The target is tubulin-specific chaperone A from a fungus of uncertain classification, a small helical protein that helps β-tubulin on its way to assembly. The site is a helical surface rich in charged side chains, and the binder is a 72-residue minibinder.

Target sequence: MSTIQRHLEIKTGVVKRIYKEGLYYIKEKDQQQAKIDKMVENGEDEYDIKKQREVLDETLRMIPDGKKRLAAAYQELQTLVLQNAEEPSVNATKEFKNASELLKEIEL

Starting binder: SRKAIEARIRQALWERADAILFASSTPDPEIKKKSKEAFLKVLDAFKFKAKEFPGLQKDYEELKELYEKYFQ

Computed backbone of the complex, before any changes:
Amino acid sequence: MSTIQRHLEIKTGVVKRIYKEGLYYIKEKDQQQAKIDKMVENGEDEYDIKKQREVLDETLRMIPDGKKRLAAAYQELQTLVLQNAEEPSVNATKEFKNASELLKEIEL
Amino acid sequence: SRKAIEARIRQALWERADAILFASSTPDPEIKKKSKEAFLKVLDAFKFKAKEFPGLQKDYEELKELYEKYFQ
Repeated sequence: MSTIQRHLEIKTGVVKRIYKEGLYYIKEKDQQQAKIDKMVENGEDEYDIKKQREVLDETLRMIPDGKKRLAAAYQELQTLVLQNAEEPSVNATKEFKNASELLKEIEL
Repeated sequence: SRKAIEARIRQALWERADAILFASSTPDPEIKKKSKEAFLKVLDAFKFKAKEFPGLQKDYEELKELYEKYFQ
């Protein structure tokens, strides 16, 4: 495995981890909102609803930071892919293909 | 907040782990040896922090796989 292939693999991992973390917080936000909606519908205690809204607010604060980190990591990986797009010894590798596929999957 | 603290720990430890992986990509055997030692310290830190923040357990397991791949 060449140094460039290793860098592609490591940077792909960085992007993938940040992306998955972001998806997790969005899913958690949706679940927490649905829980609050059900508590309101069922007429549950106002204090309990307030505490649950605080949990949601905490989750919401995680999302913007994750977007900034994703954009930076995406750009680093994209630069490495573009620098090697015309190099047959790199562009035919699974590491290059995996990086390219991940960049196509993610919309900033 | 507790969620923010967990996120900062995850970010700091992964930044260190990724930097070590990059450093270990060089042909210098002294850097590779020191990188292996440093990576084990990050692994231990994740393992320890996962006891307090269970959400870090998956990160610990992922980092163990990277250790096996790059340093075994």

On the target, the site runs from Thr3 through Arg6, His7, Glu9, Ile10, Lys11, Val14, Arg17 and Glu21 to Tyr25 and Glu28, and takes in a second stretch from Glu58 to Arg69. The binder meets it mainly with its first and third helices.

Every structure and every effect on binding here is computed, not measured. Each design is compared with the template, the best design so far, which changes only when a design improves on it.

Does K3R weaken predicted binding? No, it is comparable. In the binder's first helix, Lys3 forms a salt bridge with the target's Glu28. Arginine keeps the bridge and adds a hydrogen bond to the target's Thr59, to no clear benefit. Either positive side chain seems to suit this acidic patch.

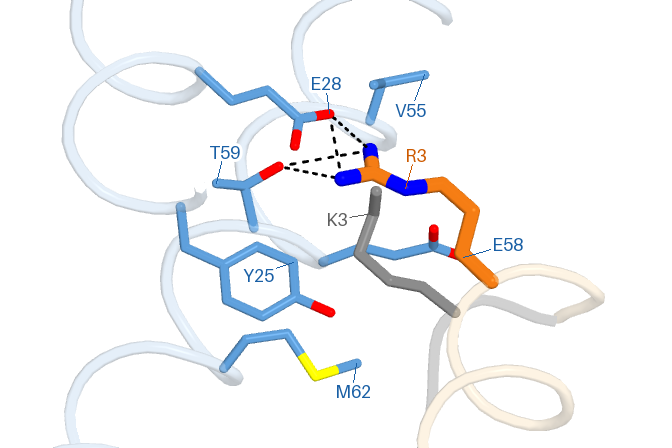
K3R near the target's Glu28, Glu58 and Thr59, with the old side chain gray, the new one orange and target residues blue. Here and below, any dashes link polar atoms that lie close in one sampled model; the text follows the consensus of the predictions, so the two can differ.

Would R10K leave predicted binding unaffected? Yes, essentially. The binder's Arg10, also in the first helix, only grazes the target's Glu21 and Tyr25, whereas lysine forms a salt bridge with Glu21. Elsewhere, the binder's Ser1 loses its hydrogen bond to the target's Glu58, and the binder's Glu62 loses its salt bridge with the target's Arg17. The gain and losses may cancel.

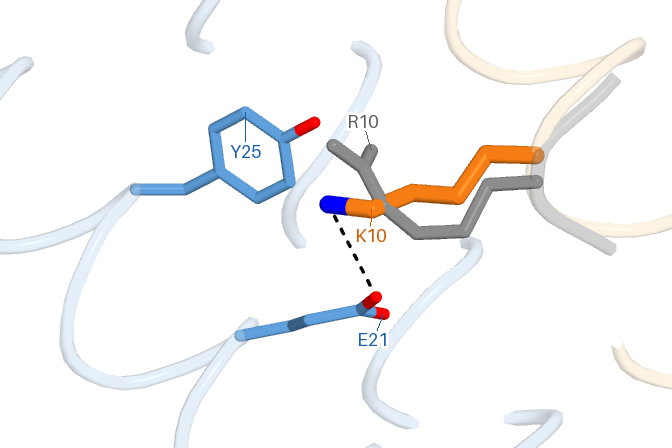
R10K beside the target's Glu21 and Tyr25.

How does a design with A4F, R10D and Y70Q fare? It is predicted to fare worse. The binder's Phe4 packs against the target's Met62, which alanine hardly reaches, but Asp10 brings a negative charge close to the target's Glu21. In the binder's third helix, Tyr70 lies against the target's Arg6 and hydrogen bonds to Glu9, while glutamine offers only a hydrogen bond to Arg6.

The binder's Ser25 hydrogen bond to that arginine and its Glu62 salt bridge also go. Repulsion and the missing aromatic ring are both plausible causes, but this design cannot separate them.

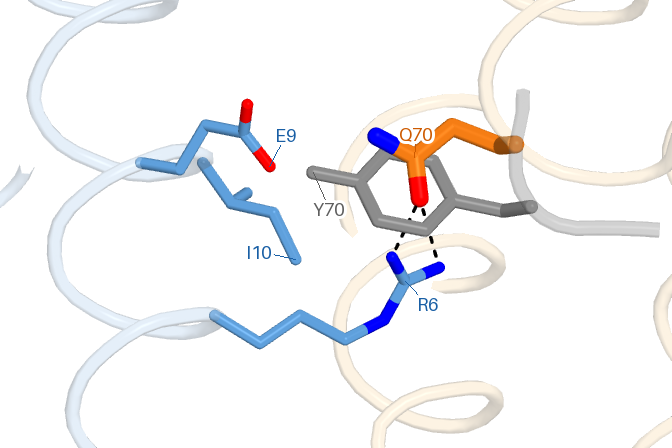
Y70Q among the target's Arg6, Glu9 and Ile10.

Is Q11H expected to bind more poorly than the template? No, it is predicted to bind more strongly. Midway along the binder's first helix, Gln11 simply rests against the target's Arg69. Histidine packs against and hydrogen bonds to both Arg69 and Glu21. Its ring can donate and accept hydrogen bonds, which probably suits a spot between opposite charges. Q11H joins the template, in which the binder's Arg10 now also forms a salt bridge with the target's Glu21.

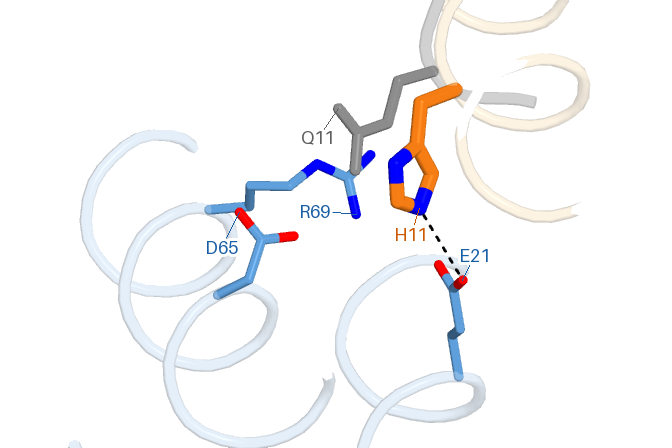
Q11H with the target's Glu21, Asp65 and Arg69.

Would K3E, R10K and L21V together leave binding as it is? No, predicted binding drops sharply. The binder's Lys10 keeps the bridge to the target's Glu21, and its Val21 touches the target's Ile10 as leucine does. The conspicuous change is at binder position 3, where the salt bridge gives way to a negative charge near the target's Glu28 and Glu58. That reversal is the likeliest cause, though it is not tested alone.

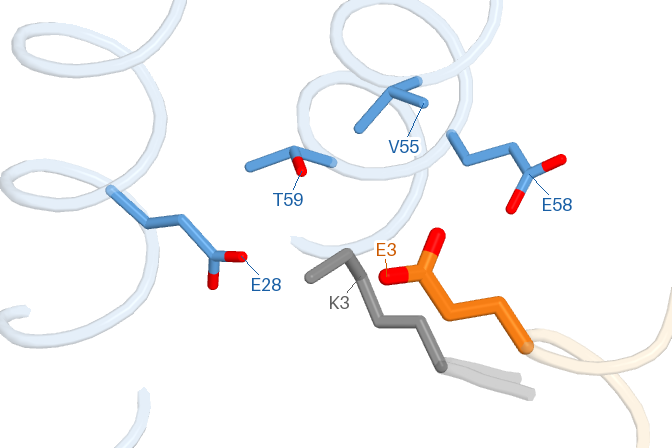
K3E facing the target's Glu28, Glu58 and Thr59.

How does F22T compare with the template? The prediction is about equal. Late in the binder's first helix, Phe22 lies against the target's His7 and Lys11, and the smaller threonine keeps only His7. Neighbors adjust: the binder's Ser25 moves its hydrogen bond from the target's Arg6 to His7, the binder's Leu21 gains a backbone hydrogen bond with Arg6, and the binder's Lys3 meets the target's Thr59. These shifts may make up for the lost ring.

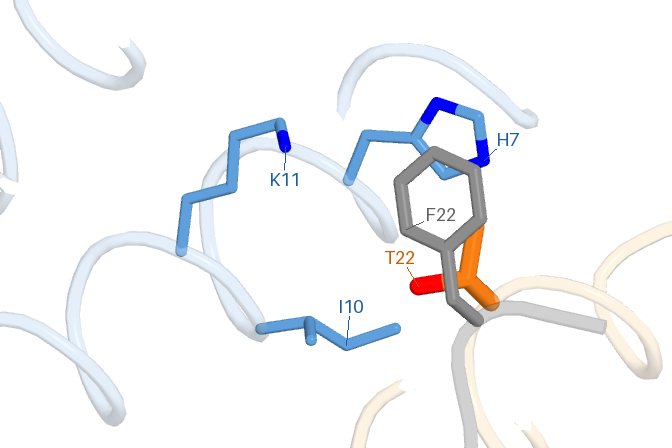
F22T beside the target's His7, Ile10 and Lys11.

Do R10E, F22V and E62R together weaken predicted binding? Yes, they do. The binder's Glu10 replaces a salt bridge to the target's Glu21 with a like charge. In the binder's third helix, Glu62 packs and pairs with the target's Arg17, but Arg62 finds no lasting partner.

The binder's Val22 loses the target's Lys11 while keeping His7 and adding a backbone hydrogen bond to it, and the binder's Ser25 again switches to His7. Since threonine is tolerated at position 22, the charge reversals are the stronger suspects.

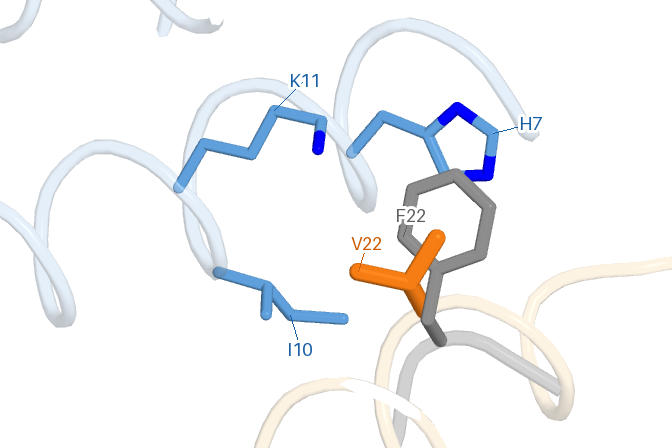
F22V beside the target's His7, Ile10 and Lys11.

Would predicted binding be unchanged by L21A? Yes, more or less. The binder's Leu21 packs against the target's Ile10, and alanine still reaches it. A small nonpolar side chain appears to be enough, which also makes L21V a less likely cause of the earlier sharp drop.

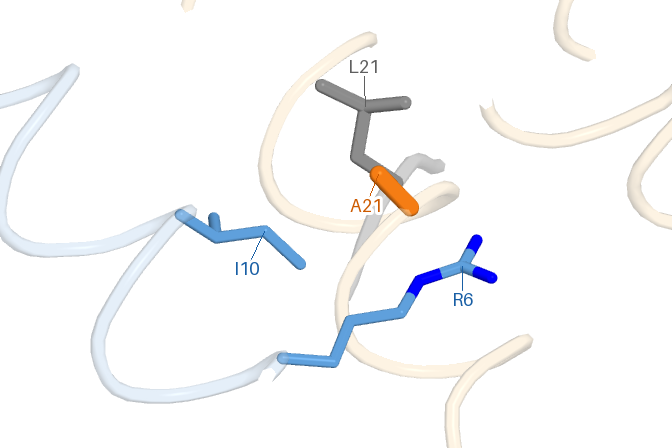
L21A near the target's Arg6 and Ile10.

How does R2Q fare? About as well as the template, by prediction. At the start of the binder's first helix, arginine and glutamine alike only brush the target's Glu58, so removing this charge probably sacrifices little.

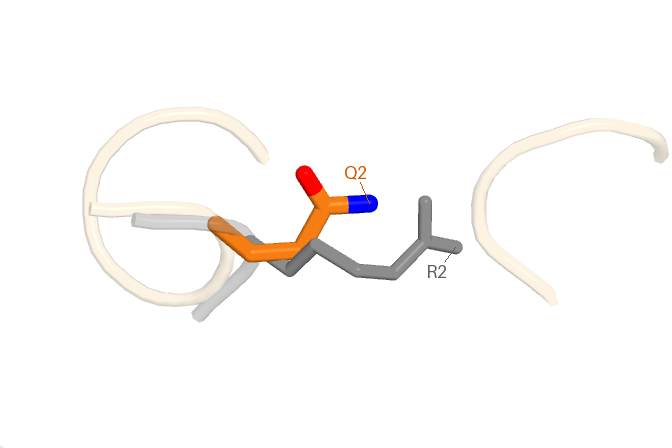
R2Q, with no target residue close enough to be drawn.

Is predicted binding poorer with K3R, D18I and K69R? No, it is comparable. The binder's Arg3 again pairs with the target's Glu28 and reaches Thr59, and arginine at binder position 69 preserves lysine's salt bridge with the target's Glu9.

In the binder's first helix, Asp18 touches the target's Val14 and pairs with Arg17. Isoleucine gives up that salt bridge but covers Ile10 as well as Val14. The binder's Phe22 also reaches the target's Ile10, while its Glu62 stops packing against the target's Arg17. Nonpolar contact may be standing in for a charge pair, though the individual effects are unknown.

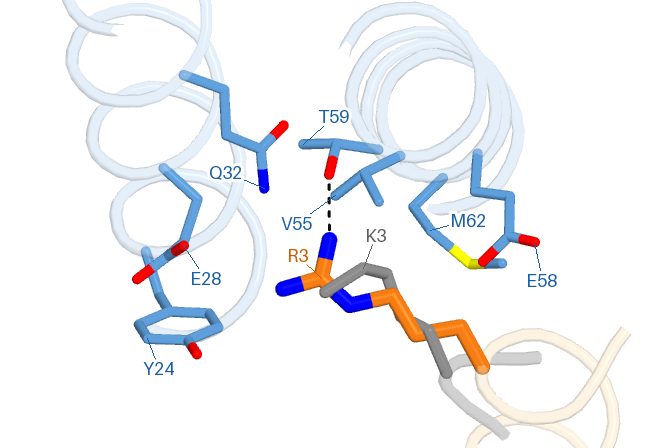
K3R with the target's Glu28, Glu58, Thr59 and their neighbors.

Would H11D leave binding unaffected? No, it is predicted to drop. Aspartate forms a salt bridge with the target's Arg69, but it also sits close to the target's Glu21, and histidine's hydrogen bonds and packing with both are gone. Satisfying one neighbor while repelling the other seems a poor trade.

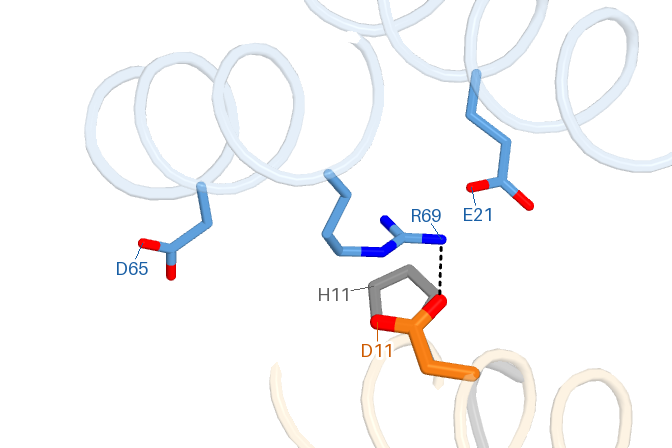
H11D with the target's Glu21, Asp65 and Arg69.

How does S24G measure up? Its predicted binding is about equal to the template's. Near the end of the binder's first helix, Ser24 hydrogen bonds to the target's Arg6, which glycine scarcely touches. The binder's Glu62 also loses its packing against the target's Arg17. Neither contact appears essential.

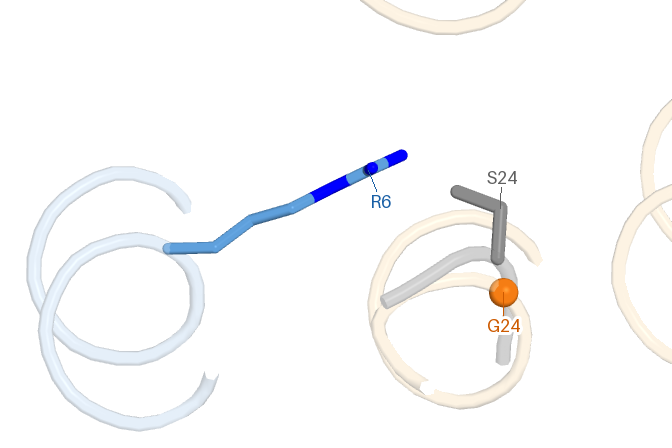
S24G next to the target's Arg6.

Does A4L bind more poorly in the model? No, about the same. The binder's Ala4 skims the target's Glu58 and Met62, and leucine skims only Met62, so the extra bulk finds little to pack against. The binder's Glu62 again loses its packing contact.

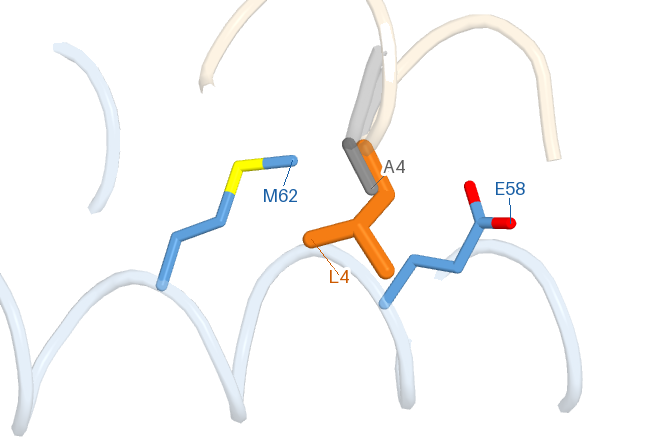
A4L near the target's Glu58 and Met62.

Would F22M leave predicted binding where it is? No, it rises. Methionine keeps phenylalanine's contacts with the target's His7 and Lys11 and adds Ile10, although the binder's Glu62 no longer packs against the target's Arg17. A flexible nonpolar chain may settle across this patch better than a rigid ring, and it covers more of it than threonine or valine. F22M joins the template.

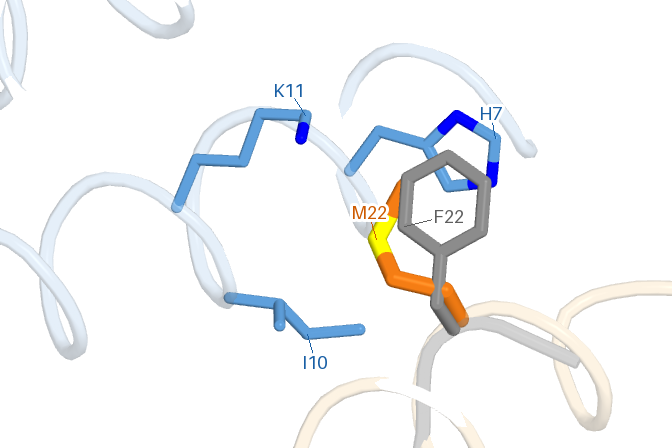
F22M with the target's His7, Ile10 and Lys11.

How does K49Y fare against the template? About equally, the model predicts. Position 49 is in the binder's second helix, and neither lysine nor tyrosine there keeps in contact with the target.

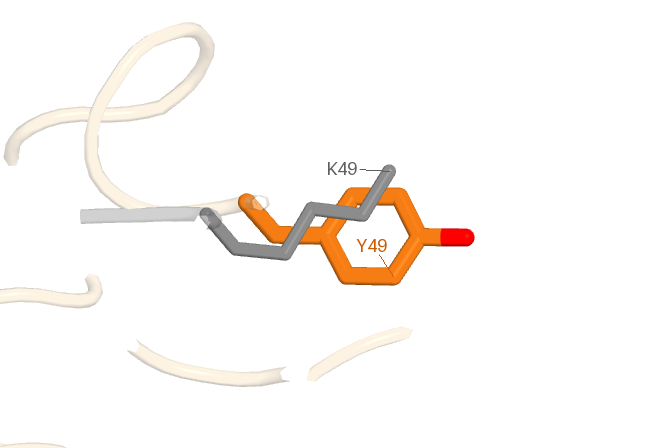
K49Y, with no target residue near enough to show.

Do E15D, F48E and K69H together lower predicted binding? No, they raise it. In the binder's third helix, His69 exchanges lysine's salt bridge with the target's Glu9 for a hydrogen bond and packing against the same residue, and the neighboring Tyr70 gains contact with the target's Ile10.

The binder's Asp15 just grazes the target's Arg69, where glutamate has no stable contact, and binder position 48 stays out of the interface. A closer fit around His69 and Tyr70 is a reasonable guess, but no single substitution can take the credit. All three enter the template.

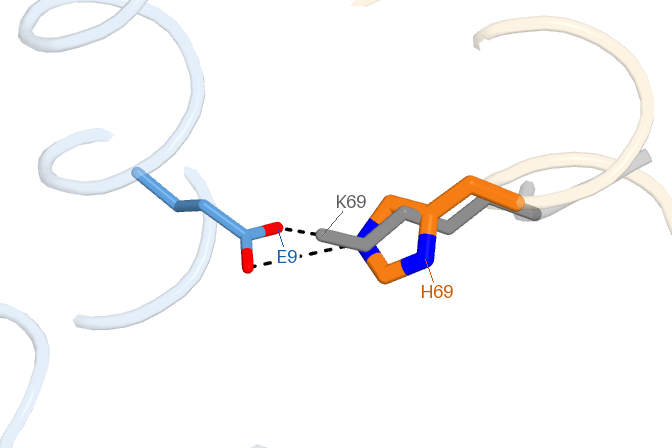
K69H beside the target's Glu9.

Would K32E leave predicted binding unaffected? Yes, essentially. In the binder's second helix, Lys32 sits near the target's Arg6, positive beside positive. Glutamate removes that pairing but makes no lasting contact of its own, so the original repulsion is probably mild.

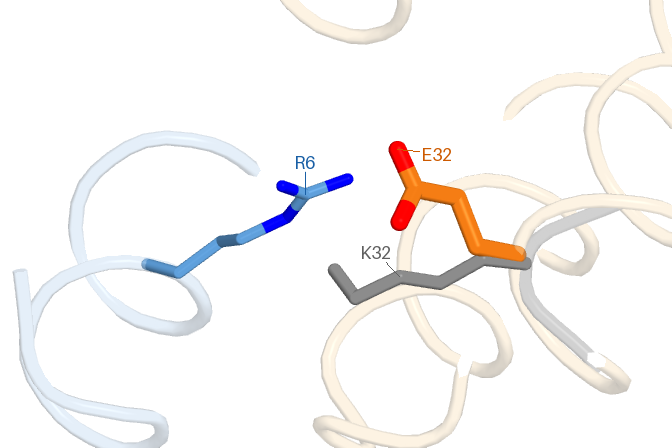
K32E near the target's Arg6.

And how does K32R fare? It too is predicted to match the template. Arginine keeps the positive charge but, unlike lysine, has no persistent contact with the target's Arg6. Charge at this binder position seems to matter little.

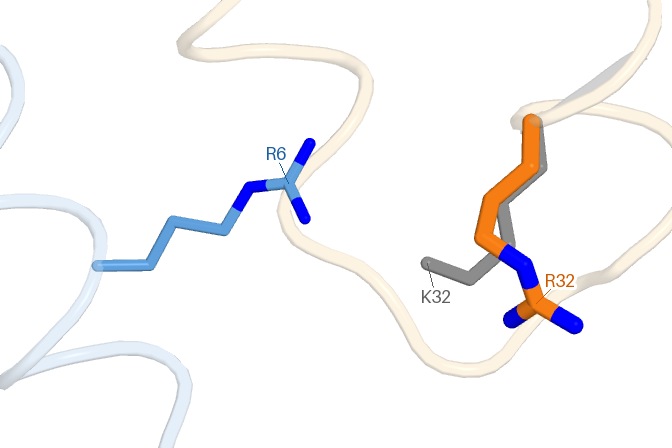
K32R near the target's Arg6.

Is M22I predicted to bind more poorly than the template? No, binding is comparable. Isoleucine packs against the target's His7, Ile10 and Lys11 just as methionine does. This suggests that covering the patch with a sizable aliphatic side chain matters more than methionine's sulfur or flexibility.

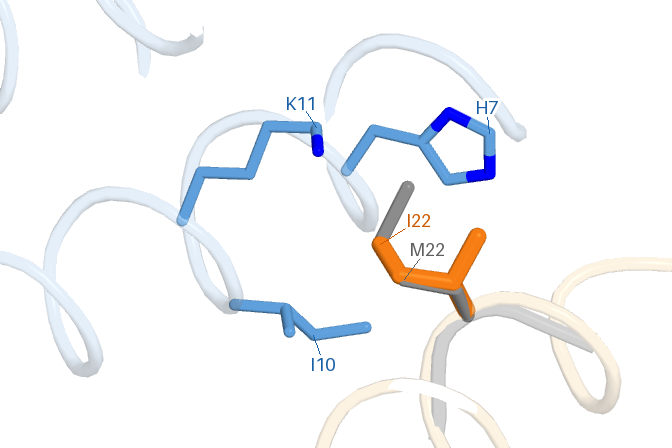
M22I with the target's His7, Ile10 and Lys11.

The best design overall carries Q11H, E15D, F22M, F48E and K69H. It is predicted to bind far better than the starting design, and its interface is modelled with confidence.

Final binder: SRKAIEARIRHALWDRADAILMASSTPDPEIKKKSKEAFLKVLDAFKEKAKEFPGLQKDYEELKELYEHYFQ

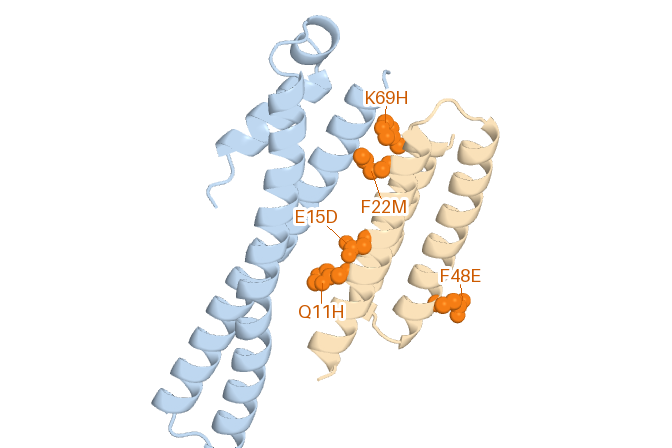
The final complex, with the target pale blue, the binder pale orange and the side chains that differ from the start as orange spheres.

So what does this target want from a binder? The clearest predicted preferences are histidine at binder position 11, linking the target's Glu21 and Arg69, and methionine or isoleucine at binder position 22, spanning the target's His7, Ile10 and Lys11. The predictions also favor lysine or arginine at binder positions 3 and 10, facing the target's Glu28 and Glu21 respectively, and His69 with Tyr70 around the target's Glu9, Arg6 and Ile10, though that evidence comes largely from combined substitutions.

The binder's Trp14 and Asp18 hold the target's Arg17 in the final model, but the tryptophan is never varied and the aspartate appears replaceable. A small nonpolar residue suffices at binder position 21, and positions 2, 4, 24, 32 and 49 tolerate the single substitutions tried. What the predictions warn against most consistently is negative charge at binder positions 3, 10 or 11: every design that places it there, beside the target's glutamates, is expected to bind more weakly.